# Minibinder substitutions against an anti-sigma factor antagonist

Target, the anti-sigma factor antagonist of Desulfatirhabdium butyrativorans: MRIDTRKSDDLLIITPLDNRIDASIAPDFKGHMLNWIHEGNSRILLDLYHVEFIDSSGLSVLVSTLKALAGRGELMLCSICETVMNLFRLTRMDRIFKIYPSVEEALKVIKENHQKE

Starting minibinder, 93 residues: EEEEEEEYEEVEDFLSFADPRIKEMYEDPKEEENEEQEDEYLRYLFSLFFYLILLLRAIAKEFGVSEEEYEEFFEKLADYFEKFIWFLIFDDE

Co-folded model of the target and the binder:
């Protein structure tokens, strides 16, 4: 799978370039996410701008990533399209993940939290 | 005030989301490794929960059950599912 990364302070911003996160790429996606966490990235913003479809394999990777960060980091999502967001609402994933409308909105909130604390 | 439910319940998305994972679980249970088994279990849980939602919606439509009645039951079911996912994430406490 193709992925862009960039850093802003201690935040790793990950942008998958594929338009589907499904069973065919989920193992590769999980491997990348766990490697970044192992490298010490504890605050991750996943930018789903290009993603138009996620299946149960994709959701499993997101939950596994959140579990890997539990108690030591933070996973945030952004730029989720309507089709995927509706899936999140049906499965309550919108309550489990921190979701922002866009990278810009996520960065704004993250910067505010950094300055206060 | 009629909302078209086109994107929320797109049949192609539904079949793509659920079908491959449930079939694999049913037809060919494999030797289990600790971490890979938990990943497959989680995918299976998402698929079963999604099928349950669609089944409940179909039942409500078939028998004329009001959306208010089944929405309350569905919300309770979704709440338990969410709690179970939280438990899997933090399973120490």
């Amino acid at each position: 799978m193709r992925i862009d990364t960039r850093k802003s302070d201690d935040l790793l911003i990950i942008t998958p370039l594929d338009n589907r996160i499904d069973a065919s790429i989920a193992p590769d996606f999980k491997g990348h996410m766990l490697n970044w966490i192992h490298e010490g990235n504890s605050r991750i913003l996943l930018d789903l701008y290009h993603v138009e479809f996620i299946d149960s394999s994709g959701l499993s990777v997101l939950v596994s990533t959140l579990k890997a960060l539990a108690g030591r980091g933070e996973l945030m999502l952004c730029s989720i399209c309507e089709t995927v967001m509706n899936l999140f609402r049906l499965t309550r994933m919108d309550r489990i993940f921190k979701i922002y409308p866009s990278v810009e909105e996520a960065l704004k909130v993250i910067k505010e939290n950094h300055q206060k604390e | 005030e009629e909302e078209e439910e086109e994107e929320y319940e797109e049949v192609e998305d539904f079949l793509s989301f659920a079908d491959p994972r449930i079939k694999e679980m049913y037809e060919d249970p494999k030797e289990e490794e600790n971490e890979e088994q938990e990943d497959e279990y989680l995918r299976y849980l998402f698929s079963l929960f999604f099928y349950l939602i669609l089944l409940l919606r179909a039942i409500a439509k078939e028998f004329g059950v009001s959306e208010e009645e089944y929405e309350e039951f569905f919300e309770k079911l979704a709440d338990y599912f969410e709690k179970f996912i939280w438990f899997l994430i933090f399973d120490d406490e």

The site comprised two largely helical stretches of the target, Ser56 to Lys67 and Leu87 to Ile96. They offered nonpolar side chains such as Leu59, Val63 and Met93, bordered by serines and the positive charges of Lys30, Lys67, Arg92 and Arg95. The binder met them mainly with helices 3 and 4.

All structures and binding changes here were computed, not observed in experiments. Each mutant was made from and compared with the template, the best design up to that point.

## Helix 4 and its neighbours

Variant I53P/E82L/F90I was predicted to be affinity-lowering. Binder Ile53 had rested on target Leu90, Glu82 had paired with target Arg95, and Phe90 had touched target Ala70. The mutant could not be placed reliably. A proline in helix 3 and a lost charge pair were both plausible causes.

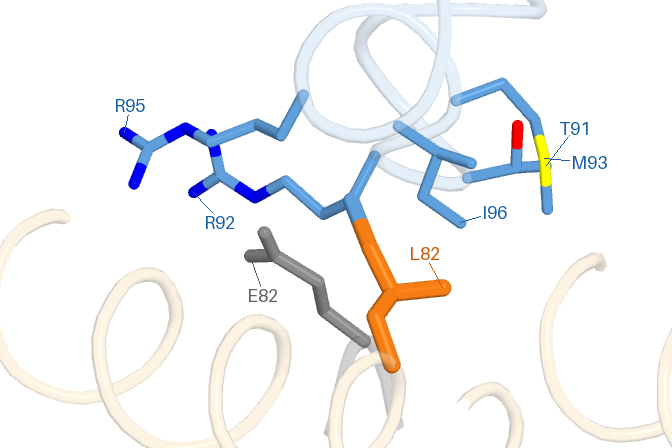
E82L near target Arg92, Arg95 and Ile96, with the old side chain gray, the new one orange and target residues blue. Throughout, dashed lines are the polar contacts of just the one model drawn; the discussion ignores those that don't recur across predictions.

Applied to the starting binder, A78S/L88Y/I89L was predicted to benefit binding, and it became the template. Binder Ser78 kept alanine's contact with target Arg92 and added a hydrogen bond to the backbone of target Leu90. Binder Tyr88 retained a backbone hydrogen bond to target Lys67 while its larger side chain lay against that lysine and Val63. Binder Leu89 held target Leu66 and Lys67 but left Val63. The new hydroxyl and aromatic packing may both have helped, though neither was tested alone.

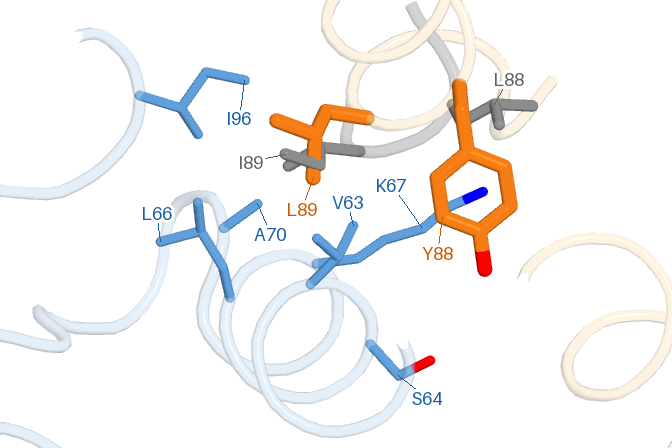
I89L and L88Y beside target Val63, Leu66 and Lys67.

## The helix 1 edge

Swapping in S16F/F17I/E38Y left a weaker predicted binder. Binder Phe17 had lain against target Phe53 and Leu87, with a backbone-to-backbone hydrogen bond to target Ser56, whereas binder Ser16 and Glu38 had only grazed the surface. None of the replacements made a lasting contact, so the added rings apparently offered nothing in exchange for Phe17.

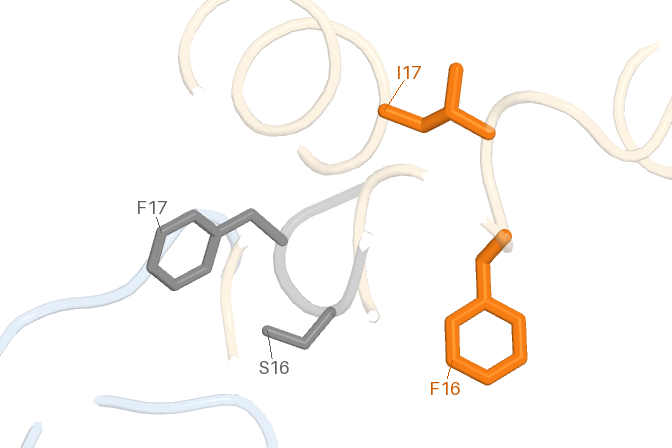
F17I and S16F, with the old binder laid onto the new pose and no target residue close enough to draw.

## Around target Arg92 and Val63

With L42V/S78N, modelled binding dropped. Binder Leu42 had covered target Ser60 and Val63, and Ser78 had bonded to the target backbone. No dependable pose emerged. Valine may have been too short, or asparagine too large for the serine's place.

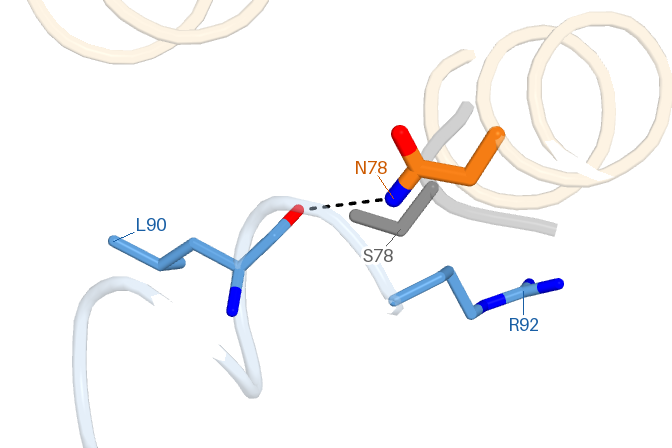
S78N next to target Leu90 and Arg92.

Variant S78Y was predicted to be strongly affinity-lowering. This single substitution removed the serine that bonded to target Leu90 and left the binding pose uncertain. Since alanine and serine had both fitted against target Arg92, binder position 78 probably had room only for a small side chain.

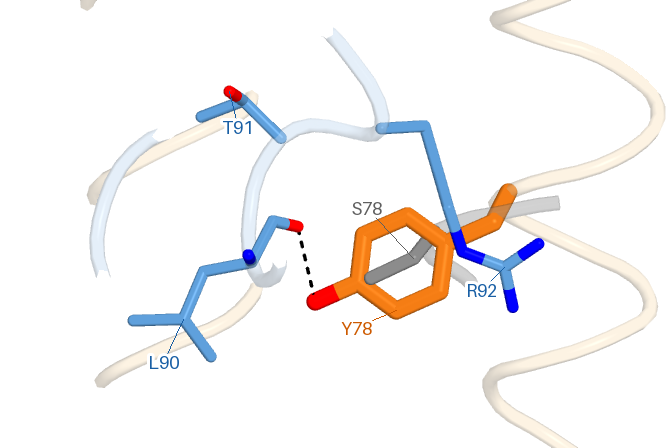
S78Y beside target Leu90, Thr91 and Arg92.

Applied to the template, F81L/E82P was predicted to be highly detrimental to binding. Binder Phe81 had contacted target Thr91, while Glu82 had lain along target Arg92, Arg95 and Ile96. The mutant had no trustworthy placement. Proline was the likelier culprit, since it removes the charge facing target Arg95 and lacks the amide hydrogen that a helix uses.

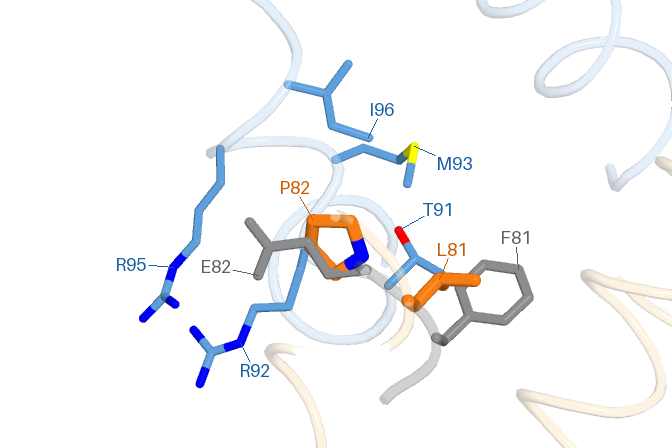
E82P and F81L near target Thr91, Arg92, Arg95 and Ile96.

Swapping in E75I/L89W gave a far weaker predicted binder. Binder Glu75 had held target Arg92 through a salt bridge and a backbone hydrogen bond, and Leu89 had sat against target Leu66 and Lys67. Isoleucine cannot pair with a charge and tryptophan may have crowded its site, but no reliable structure was available to check either idea.

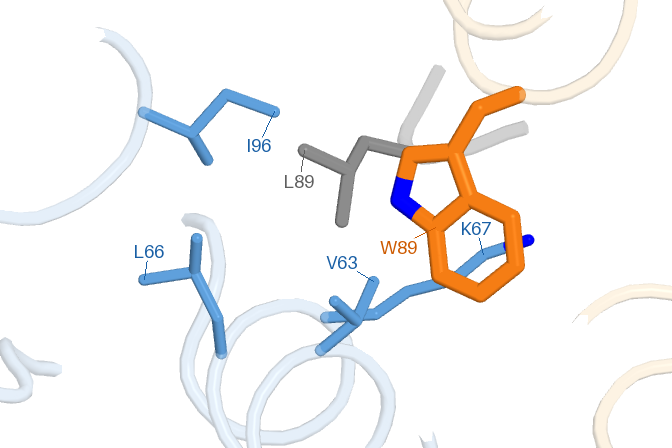
L89W among target Val63, Leu66, Lys67 and Ile96.

## The binder's N-terminus

With E1S, modelled binding rose, and the substitution was carried forward. Neither residue at this position touched the target steadily. Contacts appeared elsewhere, from binder Arg21, Glu35 and Leu42 to target Ala23, Lys30 and Ser64 respectively, but nothing local explained the gain.

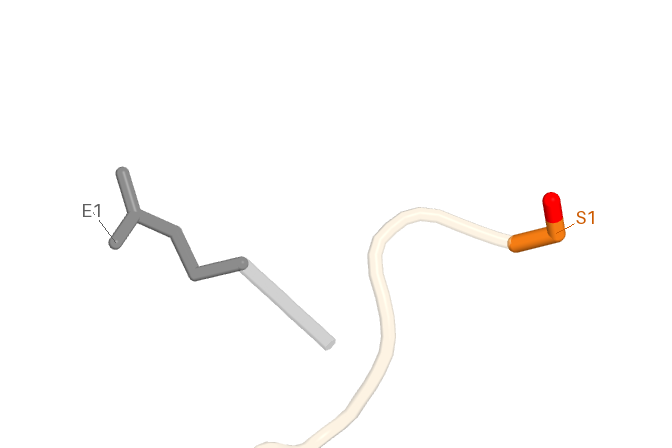
E1S, with the old binder overlaid on the new pose and no target residue near enough to show.

## Helix 3 and the adjoining face of helix 4

Variant S47D/I53V was predicted to be affinity-enhancing and became the template. Binder Asp47 kept the hydrogen bond to target Ser56, possibly strengthening it, as a carboxylate is a good acceptor. Binder Val53 only brushed target Leu90, where Ile53 had by then no stable contact. Helix 1 lost its contacts with target Phe53 and Ser56, which suggested that these were dispensable.

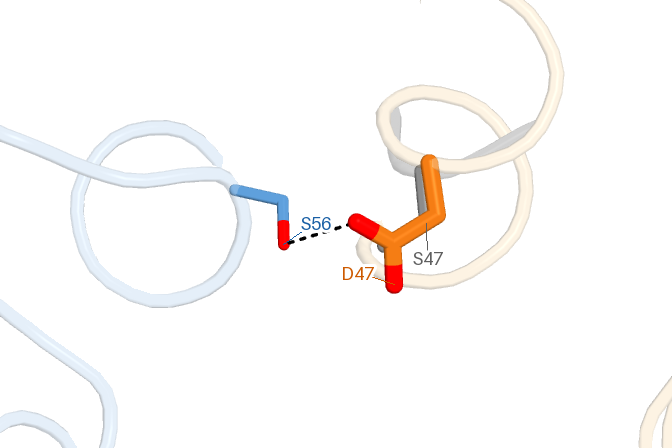
S47D facing target Ser56.

Applied to this template, D39S/F81L was predicted to be about neutral for binding and was not kept. Binder Ser39 replaced the salt bridge to target Lys30 with a hydrogen bond, and Leu81 met target Thr91 as phenylalanine had. Binder Ile85 gained target Val63 while Phe46 lost target Thr91. Both smaller residues seemed to do much of the original job.

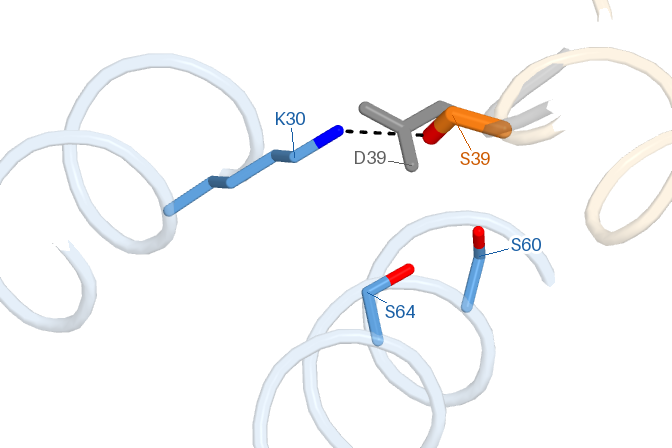
D39S near target Lys30, Ser60 and Ser64.

Swapping in R43L/F49L/D91M left a much weaker predicted binder. Binder position 43 moved from target Ser56 and Ser57 to Ser60, and Leu49 lost the hold that phenylalanine had on target Leu90 and Thr91. Binder Met91 only skimmed target Lys67, without the earlier backbone hydrogen bond. Any of these losses could have contributed.

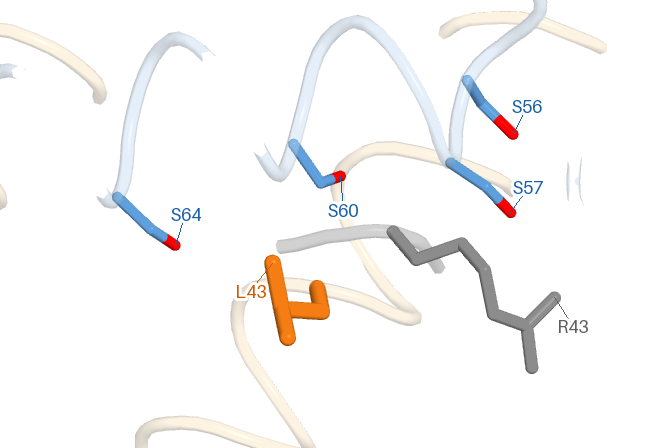
R43L beside target Ser56, Ser57, Ser60 and Ser64.

With E75D/F81Y, modelled binding fell sharply. No credible pose was found. Aspartate kept the charge at binder position 75 but may have fallen short of target Arg92, while tyrosine may have pushed a hydroxyl into the packing at target Thr91. Even conservative substitutions could evidently be costly here.

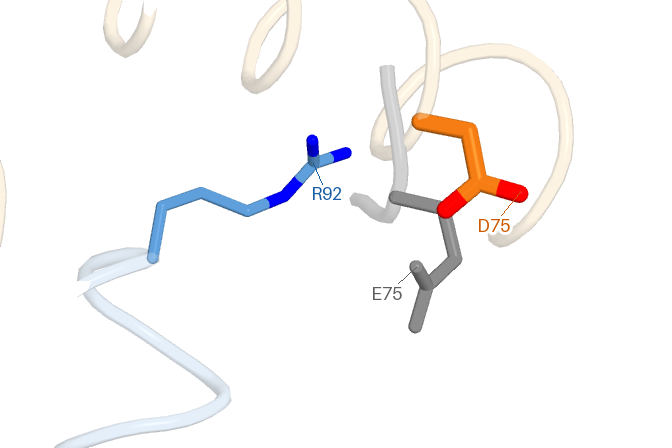
E75D opposite target Arg92.

Variant F49V was predicted to be affinity-lowering. The ring of binder Phe49 had spanned target Leu90 and Thr91, whereas valine scarcely reached Thr91. Binder Glu82 gained a salt bridge to target Arg92, which did not compensate. As a lone substitution, this pointed to a need for a large side chain at binder position 49.

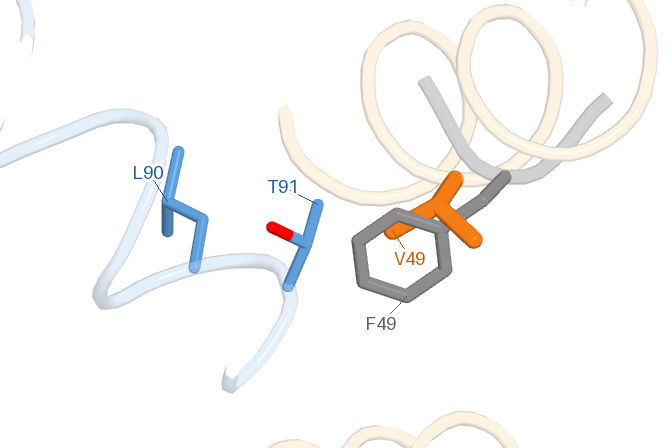
F49V near target Leu90 and Thr91.

Applied to the template, R43L/I85L/D91M was predicted to be detrimental to binding. Binder Leu43 kept the packing on target Ser56 and Ser57 this time, but Met91 again lacked the bond to target Lys67. Binder Leu85 retained target Ile96, yet both it and binder Phe46 lost target Met93. Uncovering that methionine may have outweighed a salt bridge gained between binder Glu38 and target Lys67.

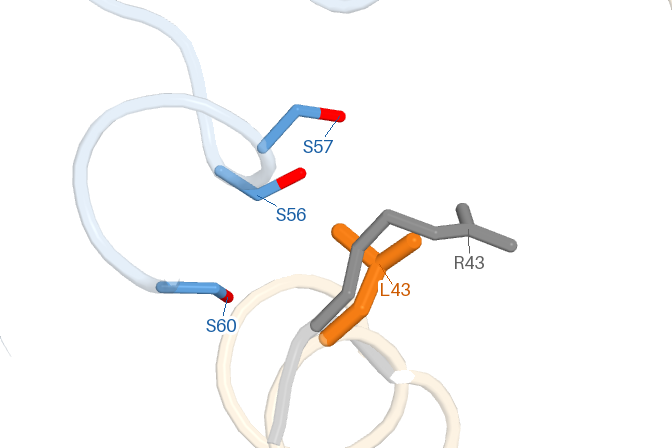
R43L alongside target Ser56, Ser57 and Ser60.

Swapping in R43L/F49L produced a far weaker predicted binder. Binder Leu43 made only glancing contact with the target serines, and Leu49 again failed to engage. Binder Phe46, Phe50 and Asp91 also lost contacts with target Thr91, Leu90 and Lys67 respectively. The earlier large drop therefore did not require D91M, and shortening Phe49 probably contributed to both.

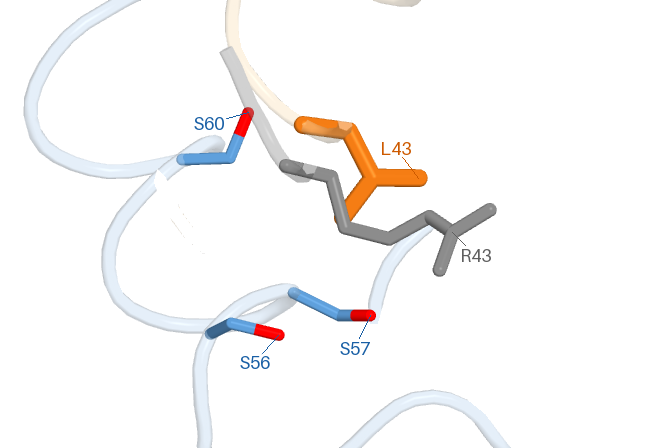
R43L shown with target Ser56, Ser57 and Ser60.

## The margins of the interface

With L45G/F74I/D91M, modelled binding rose, and this mutant became the template. Binder position 45 had no persistent target contact before or after, and Ile74 just reached target Leu90, which Phe74 had not steadily touched. Binder Met91 here preserved the backbone hydrogen bond to target Lys67. Binder Arg43 gained a backbone hydrogen bond to target Ser60, while Asp39 lost packing on target Lys30. The helices may have settled differently, but the contacts gave no clear explanation.

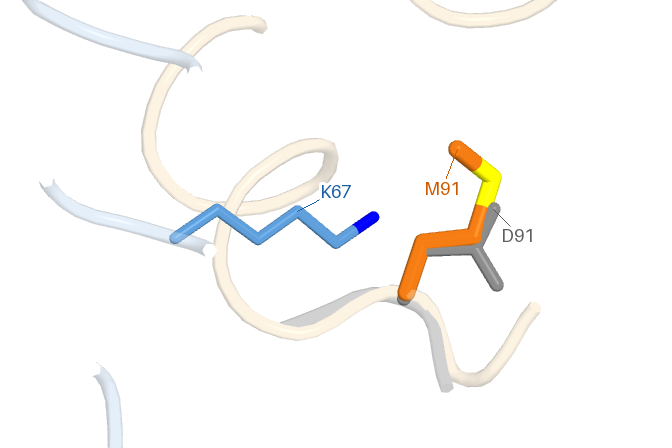
D91M beside target Lys67.

Variant D79Y/L89F was predicted to be affinity-lowering. Binder Asp79 had formed salt bridges with target Arg92 and Arg95, whereas tyrosine merely leaned on Arg92. Binder Glu82 switched its bridge from target Arg95 to Arg92, and binder Glu75 and Asp39 lost hydrogen bonds. Binder Phe89 kept leucine's partners, target Val63, Leu66 and Lys67, so the lost charge was the likelier cause.

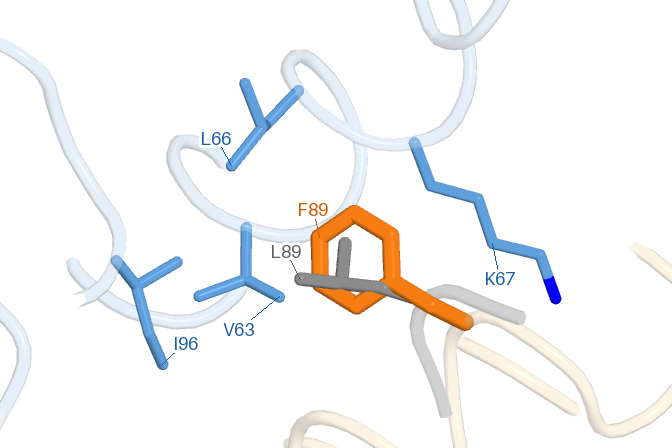
L89F among target Val63, Leu66, Lys67 and Ile96.

## The whole interface

The best design carried E1S/L45G/S47D/I53V/F74I/A78S/L88Y/I89L/D91M. It was predicted to bind far better than the start, with a confidently modelled interface.

Final sequence: SEEEEEEYEEVEDFLSFADPRIKEMYEDPKEEENEEQEDEYLRYGFDLFFYLVLLLRAIAKEFGVSEEEYEEFIEKLSDYFEKFIWFYLFMDE

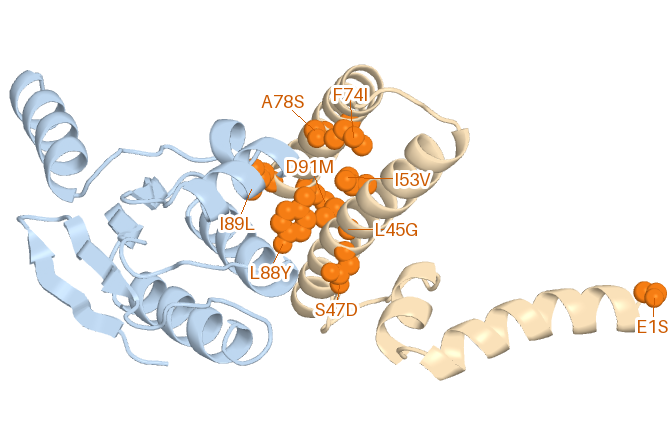
The final complex, with the target pale blue, the binder pale orange and side chains that differ from the start as orange spheres.

The predictions favored a nonpolar centre. Binder Phe46, Phe49 and Phe50 together covered target Leu59, Val63, Leu87, Leu90, Thr91 and Met93, with the most direct evidence for the ring at position 49. Binder Leu42, Ile85, Tyr88 and Leu89 extended this packing toward target Leu66, Lys67 and Ile96. Around it, the favored design had acids at binder positions 75, 79 and 82 facing target Arg92 and Arg95, a small hydrogen-bonding serine at binder position 78, and polar binder residues Asp39, Arg43 and Asp47 against target Lys30 and the nearby serines.

The predictions argued most clearly against bulk at binder position 78 and a smaller side chain at 49. With less certainty, because these came in combined mutants, they also disfavored prolines in the contacting helices, leucine in place of binder Arg43, and removing or shortening the acids that faced the target's arginines.